Engineer: The target is the Endospore appendages core domain-containing protein from Bacillales: MKKCRKKNWHDDDSCSHKKKKKDKGLELIKDCICVEWTVPNGETQTVFQTANFDPFFASGFVSFDCGSPDFVRVRFFLGNDLVGEVVRVFEDSSVAFTLTEFDRITVESPSFTGTPDPDCPTASEGEICITARFPVNRND

The starting minibinder is: GRLSIREMVETFADLLEAGDPEAIKEFAEQAAKQVTSPENLERLQRLSQEVARGRFSNIALFLKYDPKEEAERQ

This is the structural model for those sequences.
Amino acid sequence: MKKCRKKNWHDDDSCSHKKKKKDKGLELIKDCICVEWTVPNGETQTVFQTANFDPFFASGFVSFDCGSPDFVRVRFFLGNDLVGEVVRVFEDSSVAFTLTEFDRITVESPSFTGTPDPDCPTASEGEICITARFPVNRND
Amino acid sequence: GRLSIREMVETFADLLEAGDPEAIKEFAEQAAKQVTSPENLERLQRLSQEVARGRFSNIALFLKYDPKEEAERQ
């Protein structure tokens, strides 16, 4: 359980602005899912995957919080296809996104040969928060 | 008020959900006026071009956090 899941439907920066406003006349279910990721330098790891590879329509952000490399590479996939572009996320920064379809997210921490970060010397760490959108059948 | 990048991506998701191509086109044009980083401007301009071409499947929008844009919201 990550910080954002504990704060699902509560005010925080990852999901808070939309949670404060009523949806525009549609009755939708939104789930906010946050995961903290850690990827060793020189590796690429899957940090989020949908159940049964069902495509998600979602918005959210990815942040790079601690590591030795200057940036990580984030990729979103639908099956074997890259969705959009490879996203560089610089340390202490983030990228916000909206994607109509994806089923998997990977993070690559580049190989690093300089002076290691004292707090995160061998791996990059960060967070991904996703608000997934599901239509709700309202047959009341 | 000026939208943050997180508000922009959430608003865009709302518009995609509503399925209104003209509203999506207008959003892309207005959001491009609110960003100052060249990277974000290019991404919003690409989005506007894809919407104008009638492409609404496999849409992806990425907006980079820019401290200058956040400071200007204050």
């Amino acid at each position: 359980m990550k910080k954002c899941r504990k704060k699902n439907w509560h005010d925080d920066d990852s999901c808070s602005h939309k949670k404060k406003k009523k949806d525009k006349g549609l009755e939708l279910i939104k789930d906010c899912i946050c995961v903290e990721w850690t990827v060793p330098n020189g590796e690429t790891q899957t940090v989020f995957q949908t159940a049964n590879f069902d495509p998600f329509f979602a918005s959210g952000f990815v942040s790079f919080d601690c590591g030795s490399p200057d940036f990580v590479r984030v990729r979103f996939f639908l099956g074997n296809d890259l969705v959009g572009e490879v996203v560089r996320v610089f340390e202490d920064s983030s990228v916000a996104f909206t994607l109509t379809e994806f089923d998997r997210i990977t993070v690559e921490s580049p190989s690093f040969t300089g002076t290691p970060d004292p707090d995160c010397p061998t791996a990059s760490e960060g967070e991904i928060c996703i608000t997934a959108r599901f239509p709700v059948n309202r047959n009341d | 008020g000026r939208l943050s990048i997180r508000e922009m991506v959430e608003t865009f998701a709302d518009l995609l959900e509503a399925g209104d191509p003209e509203a999506i086109k207008e959003f892309a044009e207005q959001a491009a006026k609110q960003v100052t980083s060249p990277e974000n401007l290019e991404r919003l301009q690409r989005l506007s071009q894809e919407v104008a071409r009638g492409r609404f499947s496999n849409i992806a929008l990425f907006l980079k956090y820019d401290p200058k844009e956040e400071a200007e919201r204050q």

Analyst: All structures and binding effects discussed here are computed predictions, not measurements.

Engineer: What does E10Y do in the binder's first helix?

Analyst: It is predicted to be tolerated, with no real change, so the starting design remains the running best. The glutamate hydrogen-bonds to target S59 and forms a salt bridge with R133. Tyrosine gives those up but lies against S59 and hydrogen-bonds to T131 and the S14 backbone, which may compensate.

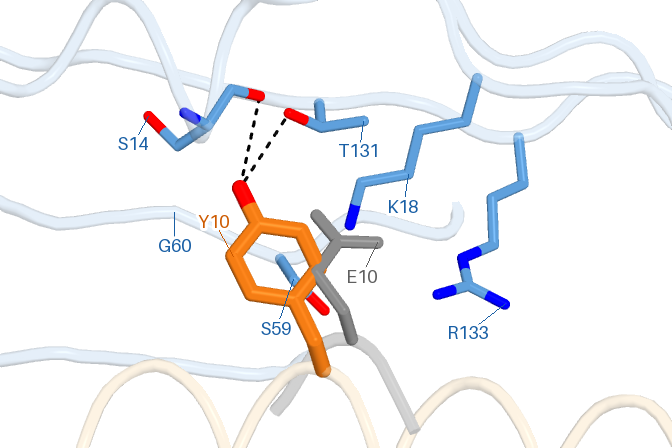
E10Y near target S14, S59, T131 and R133, with the old side chain gray, the new one orange and target residues blue. Each close-up shows one of several predicted models, with close polar atoms joined by dashes; a bond that most other predictions lack is treated as absent in the text.

Engineer: And V9Y/L61Q/F62L/Y65M?

Analyst: Predicted binding is far weaker, and the variant has no reliable placement on the target. Binder V9 sat against target A96 and F97, while L61 in the binder's strand and Y65 just beyond paired backbones with T98 and S94. Binder F62 filled a hydrophobic patch including target V95 and F97. Crowding at 9 or underfilling at 62 is plausible, but neither is isolated.

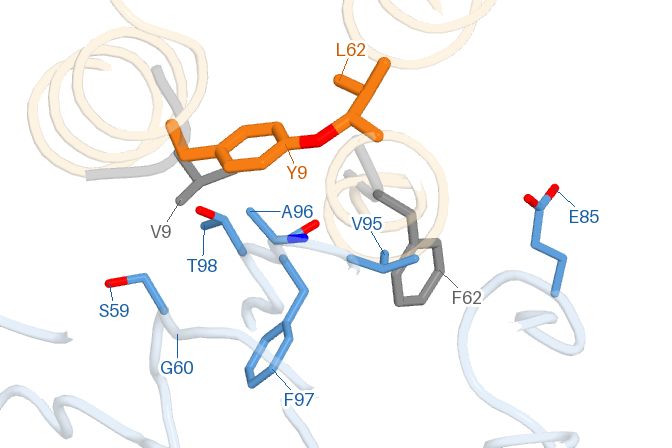
F62L and V9Y laid onto the earlier design's pose, near target V95, A96, F97 and T98.

Engineer: What about L16Q in the first helix?

Analyst: It is predicted to be severely damaging. Glutamine still meets target F57 and also reaches T100, but binder I59 loses its backbone pairing with T100, and I5 and A13 lose contacts. A polar amide probably replaces leucine poorly against an aromatic ring.

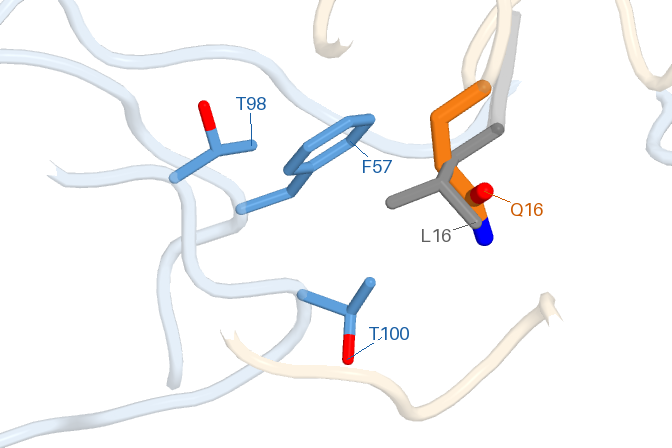
L16Q beside target F57, T98 and T100.

Engineer: How does E17S/R43I/I59T/F62W fare?

Analyst: Predicted binding is much weaker. The binder loses salt bridges from first-helix E17 to target R133 and from third-helix R43 to E85. Threonine at 59 no longer pairs with target T100, although tryptophan keeps much of the hydrophobic contact at 62. Any of these could contribute.

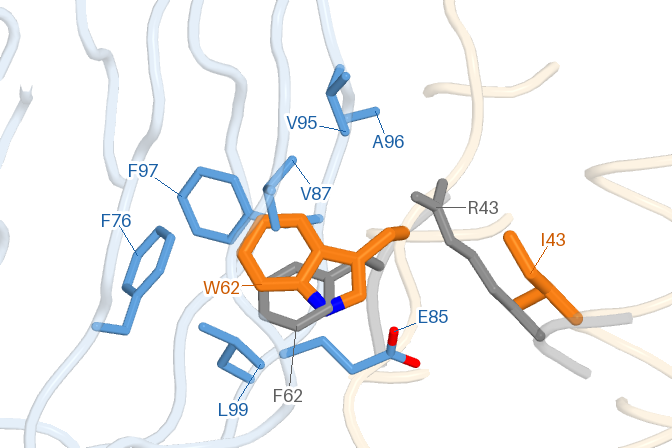
F62W and R43I with target F76, E85, V87, V95, F97 and L99.

Engineer: And T11V/A13V/R43E/I59V?

Analyst: The set is predicted to be very damaging. Binder position 11 makes no lasting contact either way, and valine at 13 trades target R133 for T98. Binder R43 and R46 both lose their bridges to E85, which a new glutamate might repel, and V59 only grazes T100. The blame cannot be divided.

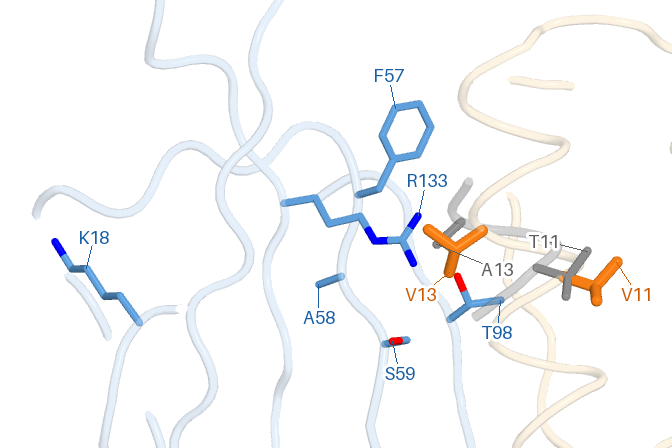
A13V and T11V near target F57, T98 and R133.

Engineer: What happens with D14N in the first helix?

Analyst: Predicted binding is essentially unchanged, and the edit is not kept. Salt bridges to target K30 and R133 give way to a hydrogen bond with R133, suggesting this charge is dispensable.

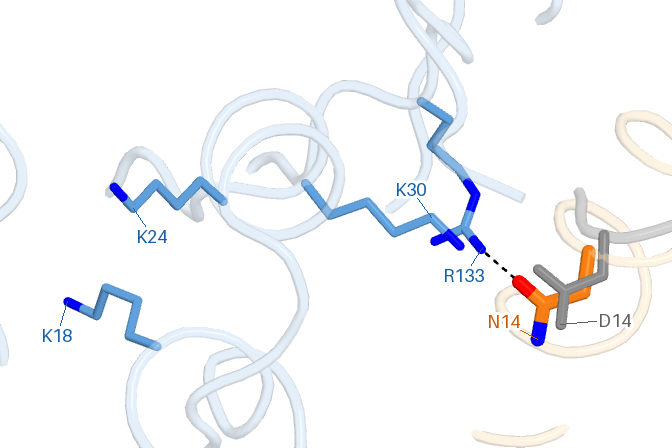
D14N with target K30 and R133.

Engineer: What about A60M in the binder's strand?

Analyst: It is predicted to be damaging. Methionine rests against target V83, G84 and L99, which alanine only brushed, but binder R43 and R46 lose their bridges to E85. The extra bulk may displace its neighbours.

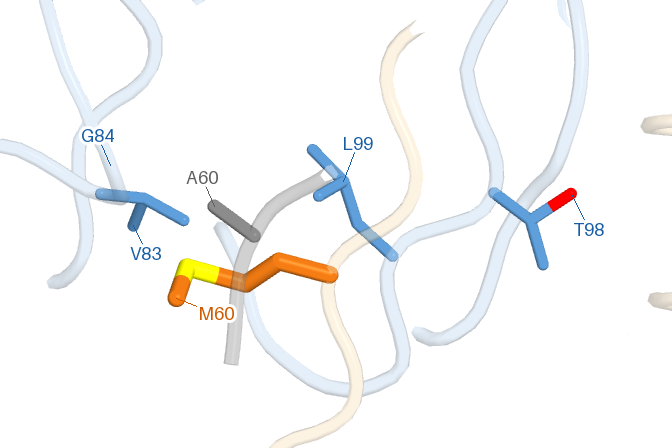
A60M facing target V83, G84 and L99.

Engineer: And K64R, further along that strand?

Analyst: It is predicted to be advantageous and becomes the running best. Like lysine, arginine only skims target S94 and V95. Binder Y65 gains a backbone hydrogen bond to S93 and E17 settles against R133, while I5 and F62 lose some contact. The benefit may be indirect.

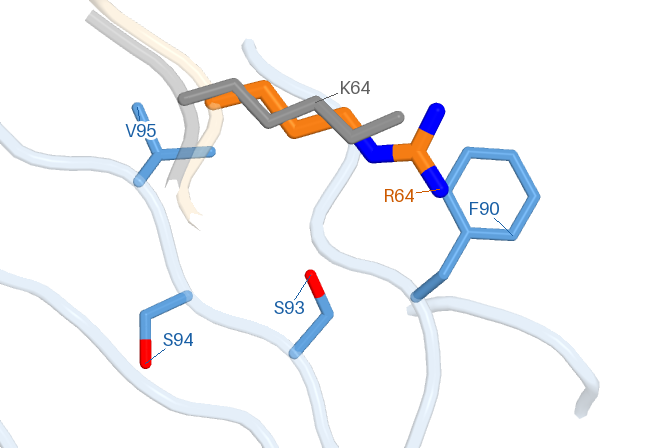
K64R near target F90, S93, S94 and V95.

Engineer: What does its neighbour do as L63W?

Analyst: Predicted binding is far weaker. Backbone pairing with target A96 persists and tryptophan adds side-chain contact there, but binder Y65 no longer nestles against S94, nor E17 against R133. The large ring may strain the fit, though the contacts do not fully explain the drop.

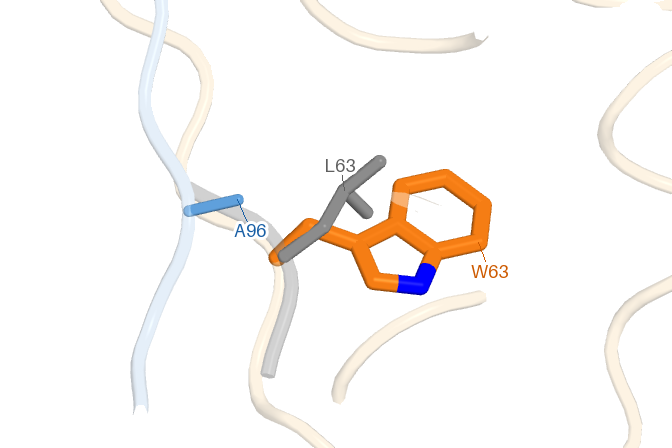
L63W beside target A96.

Engineer: How about F12K/R46Q/A60E/L61Y?

Analyst: This variant is predicted to be severely damaging, with no dependable bound arrangement. Binder F12 lay against target T98, R46 bridged to E85, and L61 paired with T98. Introducing charges at 12 and at 60, near target V83 and L99, could be costly, but the edits are not separated here.

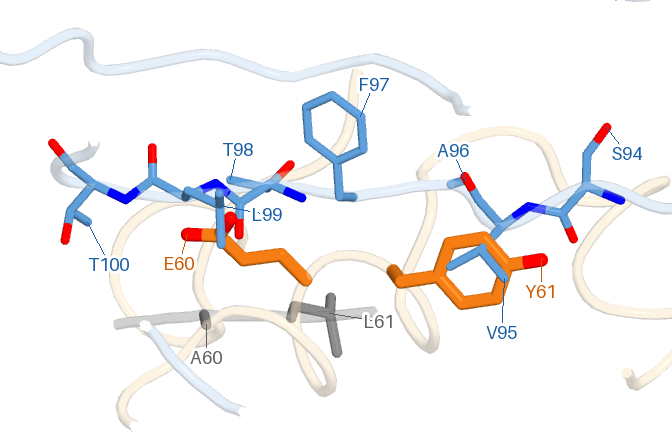
A60E and L61Y laid onto the earlier design's pose, near target F97, T98, L99 and T100.

Engineer: And V9A in the first helix?

Analyst: It is predicted to be tolerated, without a gain, so the running best stays. Alanine keeps the contacts with target A96 and F97 and the backbone hydrogen bond to T98. A small side chain appears sufficient.

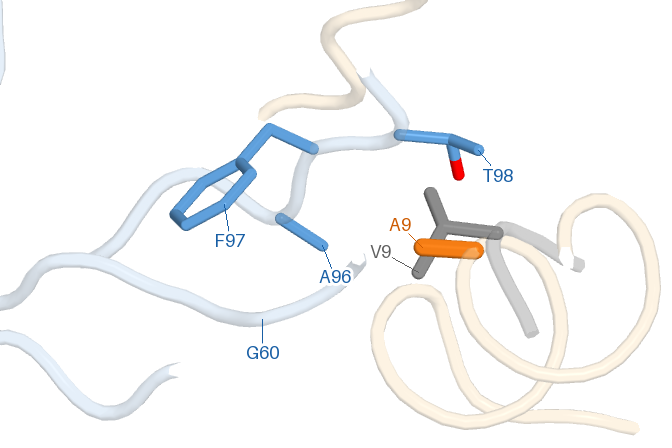
V9A with target G60, A96, F97 and T98.

Engineer: What comes of I5V/A13Q/D14E/N58A?

Analyst: Predicted binding is much weaker. Binder position 5 stays marginal near target A96, while glutamine at 13 leaves F57 for A58 and S59. Glutamate at 14 loses the bridges to K21 and R133, and loop position 58 loses its hydrogen bond to T100. No single cause can be identified.

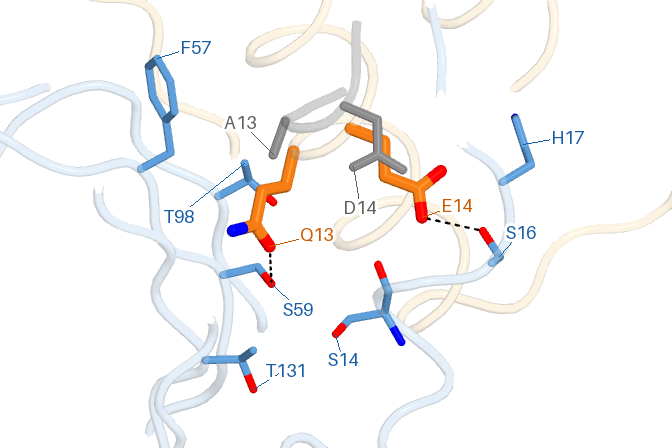
A13Q and D14E near target F57, S59, T98 and T131.

Engineer: And F12W/L16Y/E17K/I59V?

Analyst: Together they are predicted to be highly damaging. The larger rings at binder 12 and 16 still meet target T98 and F57, and V59 keeps its backbone pairing with T100 but loses side-chain contact. Lysine at 17 forfeits the bridges to target K21 and R133. Charge repulsion is a plausible contributor.

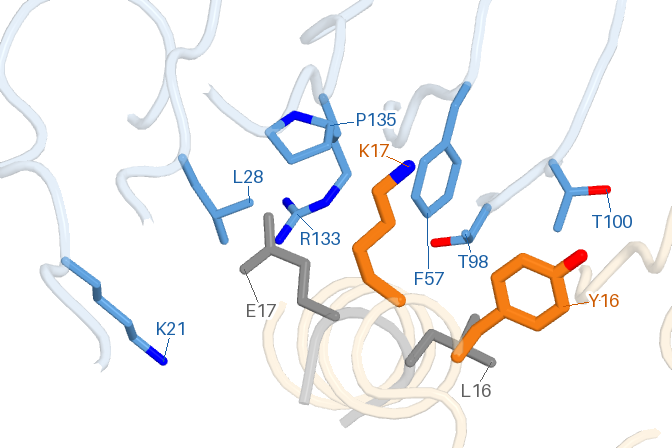
E17K and L16Y with target K21, L28, F57, T100 and R133.

Engineer: What does A60G do to the strand?

Analyst: Predicted binding stays about level, and alanine is retained. Glycine likewise only brushes target T98 and L99. Set beside the methionine result, this suggests the position needs to be small more than it needs contact.

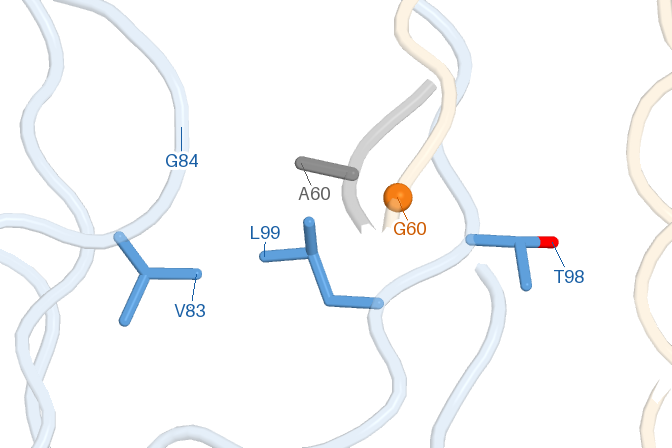
A60G near target V83, G84, T98 and L99.

Engineer: And L61Y by itself?

Analyst: It is predicted to be very damaging. Tyrosine keeps the backbone pairing with target T98 and adds side-chain contact, but binder L16 loses F57. The ring may disturb how helix and strand sit together. This edit could also account for the earlier loss in the variant that included it.

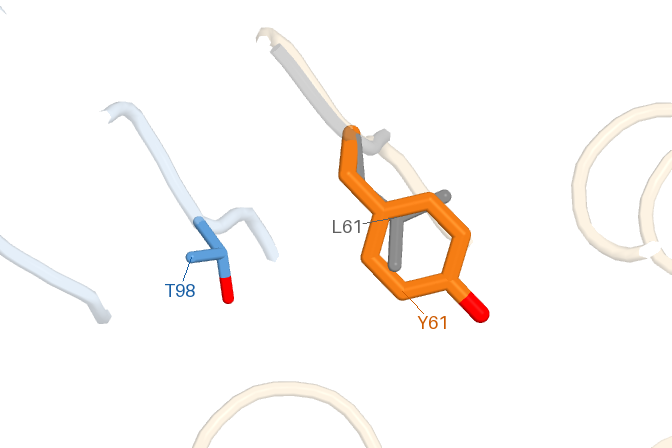
L61Y beside target T98.

Engineer: What about V9A/A18E/G19R/R64K?

Analyst: Predicted binding is stronger, and this becomes the running best. Binder A9 keeps valine's contacts, while E18 at the helix end and R19 in the following loop make no lasting contact with the target. The restored K64 lies against target V95. Binder I5, R6 and L61 gain contact with A96, F61 and T98, respectively, while Y65 loses its bond to S93. V9A alone was neutral and arginine at 64 was earlier favored, so no one edit can take the credit.

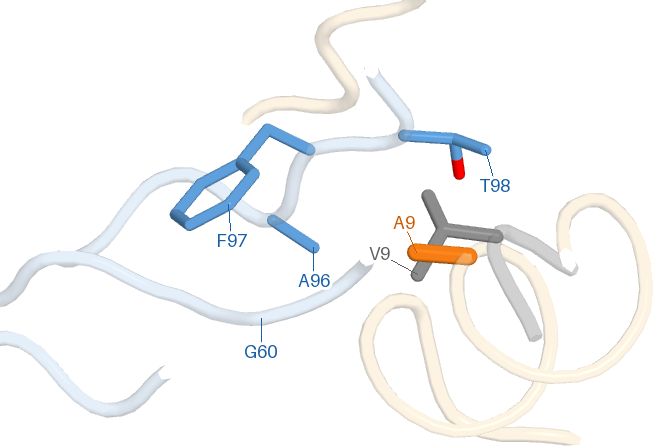
V9A near target G60, A96, F97 and T98.

Engineer: Which design is best overall?

Analyst: That last variant, which differs from the start by V9A/A18E/G19R and has a confidently predicted interface: GRLSIREMAETFADLLEERDPEAIKEFAEQAAKQVTSPENLERLQRLSQEVARGRFSNIALFLKYDPKEEAERQ

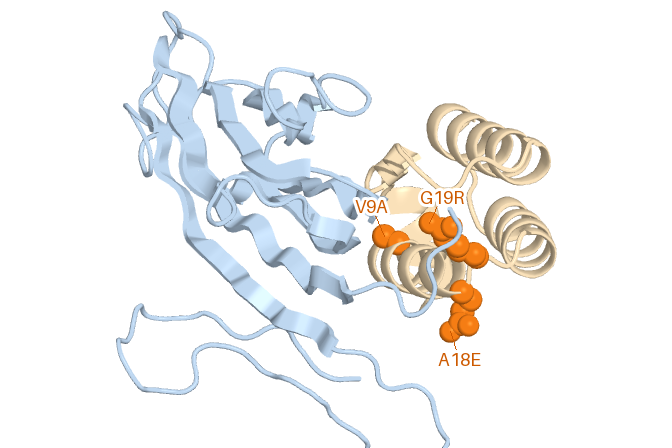
The final complex, with the target pale blue, the binder pale orange and side chains that differ from the start as orange spheres.

Engineer: What does this target want from a binder?

Analyst: The predictions favor backbone pairing of binder I59, L61, L63 and Y65 with target T100, T98, A96 and S94. Alongside, binder F62 covers the hydrophobic patch of target F76, V87, V95, F97 and L99, though its replacements appear only in combinations. Leucine suits 61 and 63, alanine or glycine suits 60, and either lysine or arginine can serve at 64.

From the helices, they favor alanine or valine at 9 and leucine at 16 against target F57. The best design also keeps F12 against T98, a small A13, acidic E17 facing R133 and basic R43 facing E85, although edits there were never isolated. The charges at 10 and 14 each look optional. The predictions argue against glutamine at 16, methionine at 60 and large aromatics at 61 or 63, even when these add contact with the target.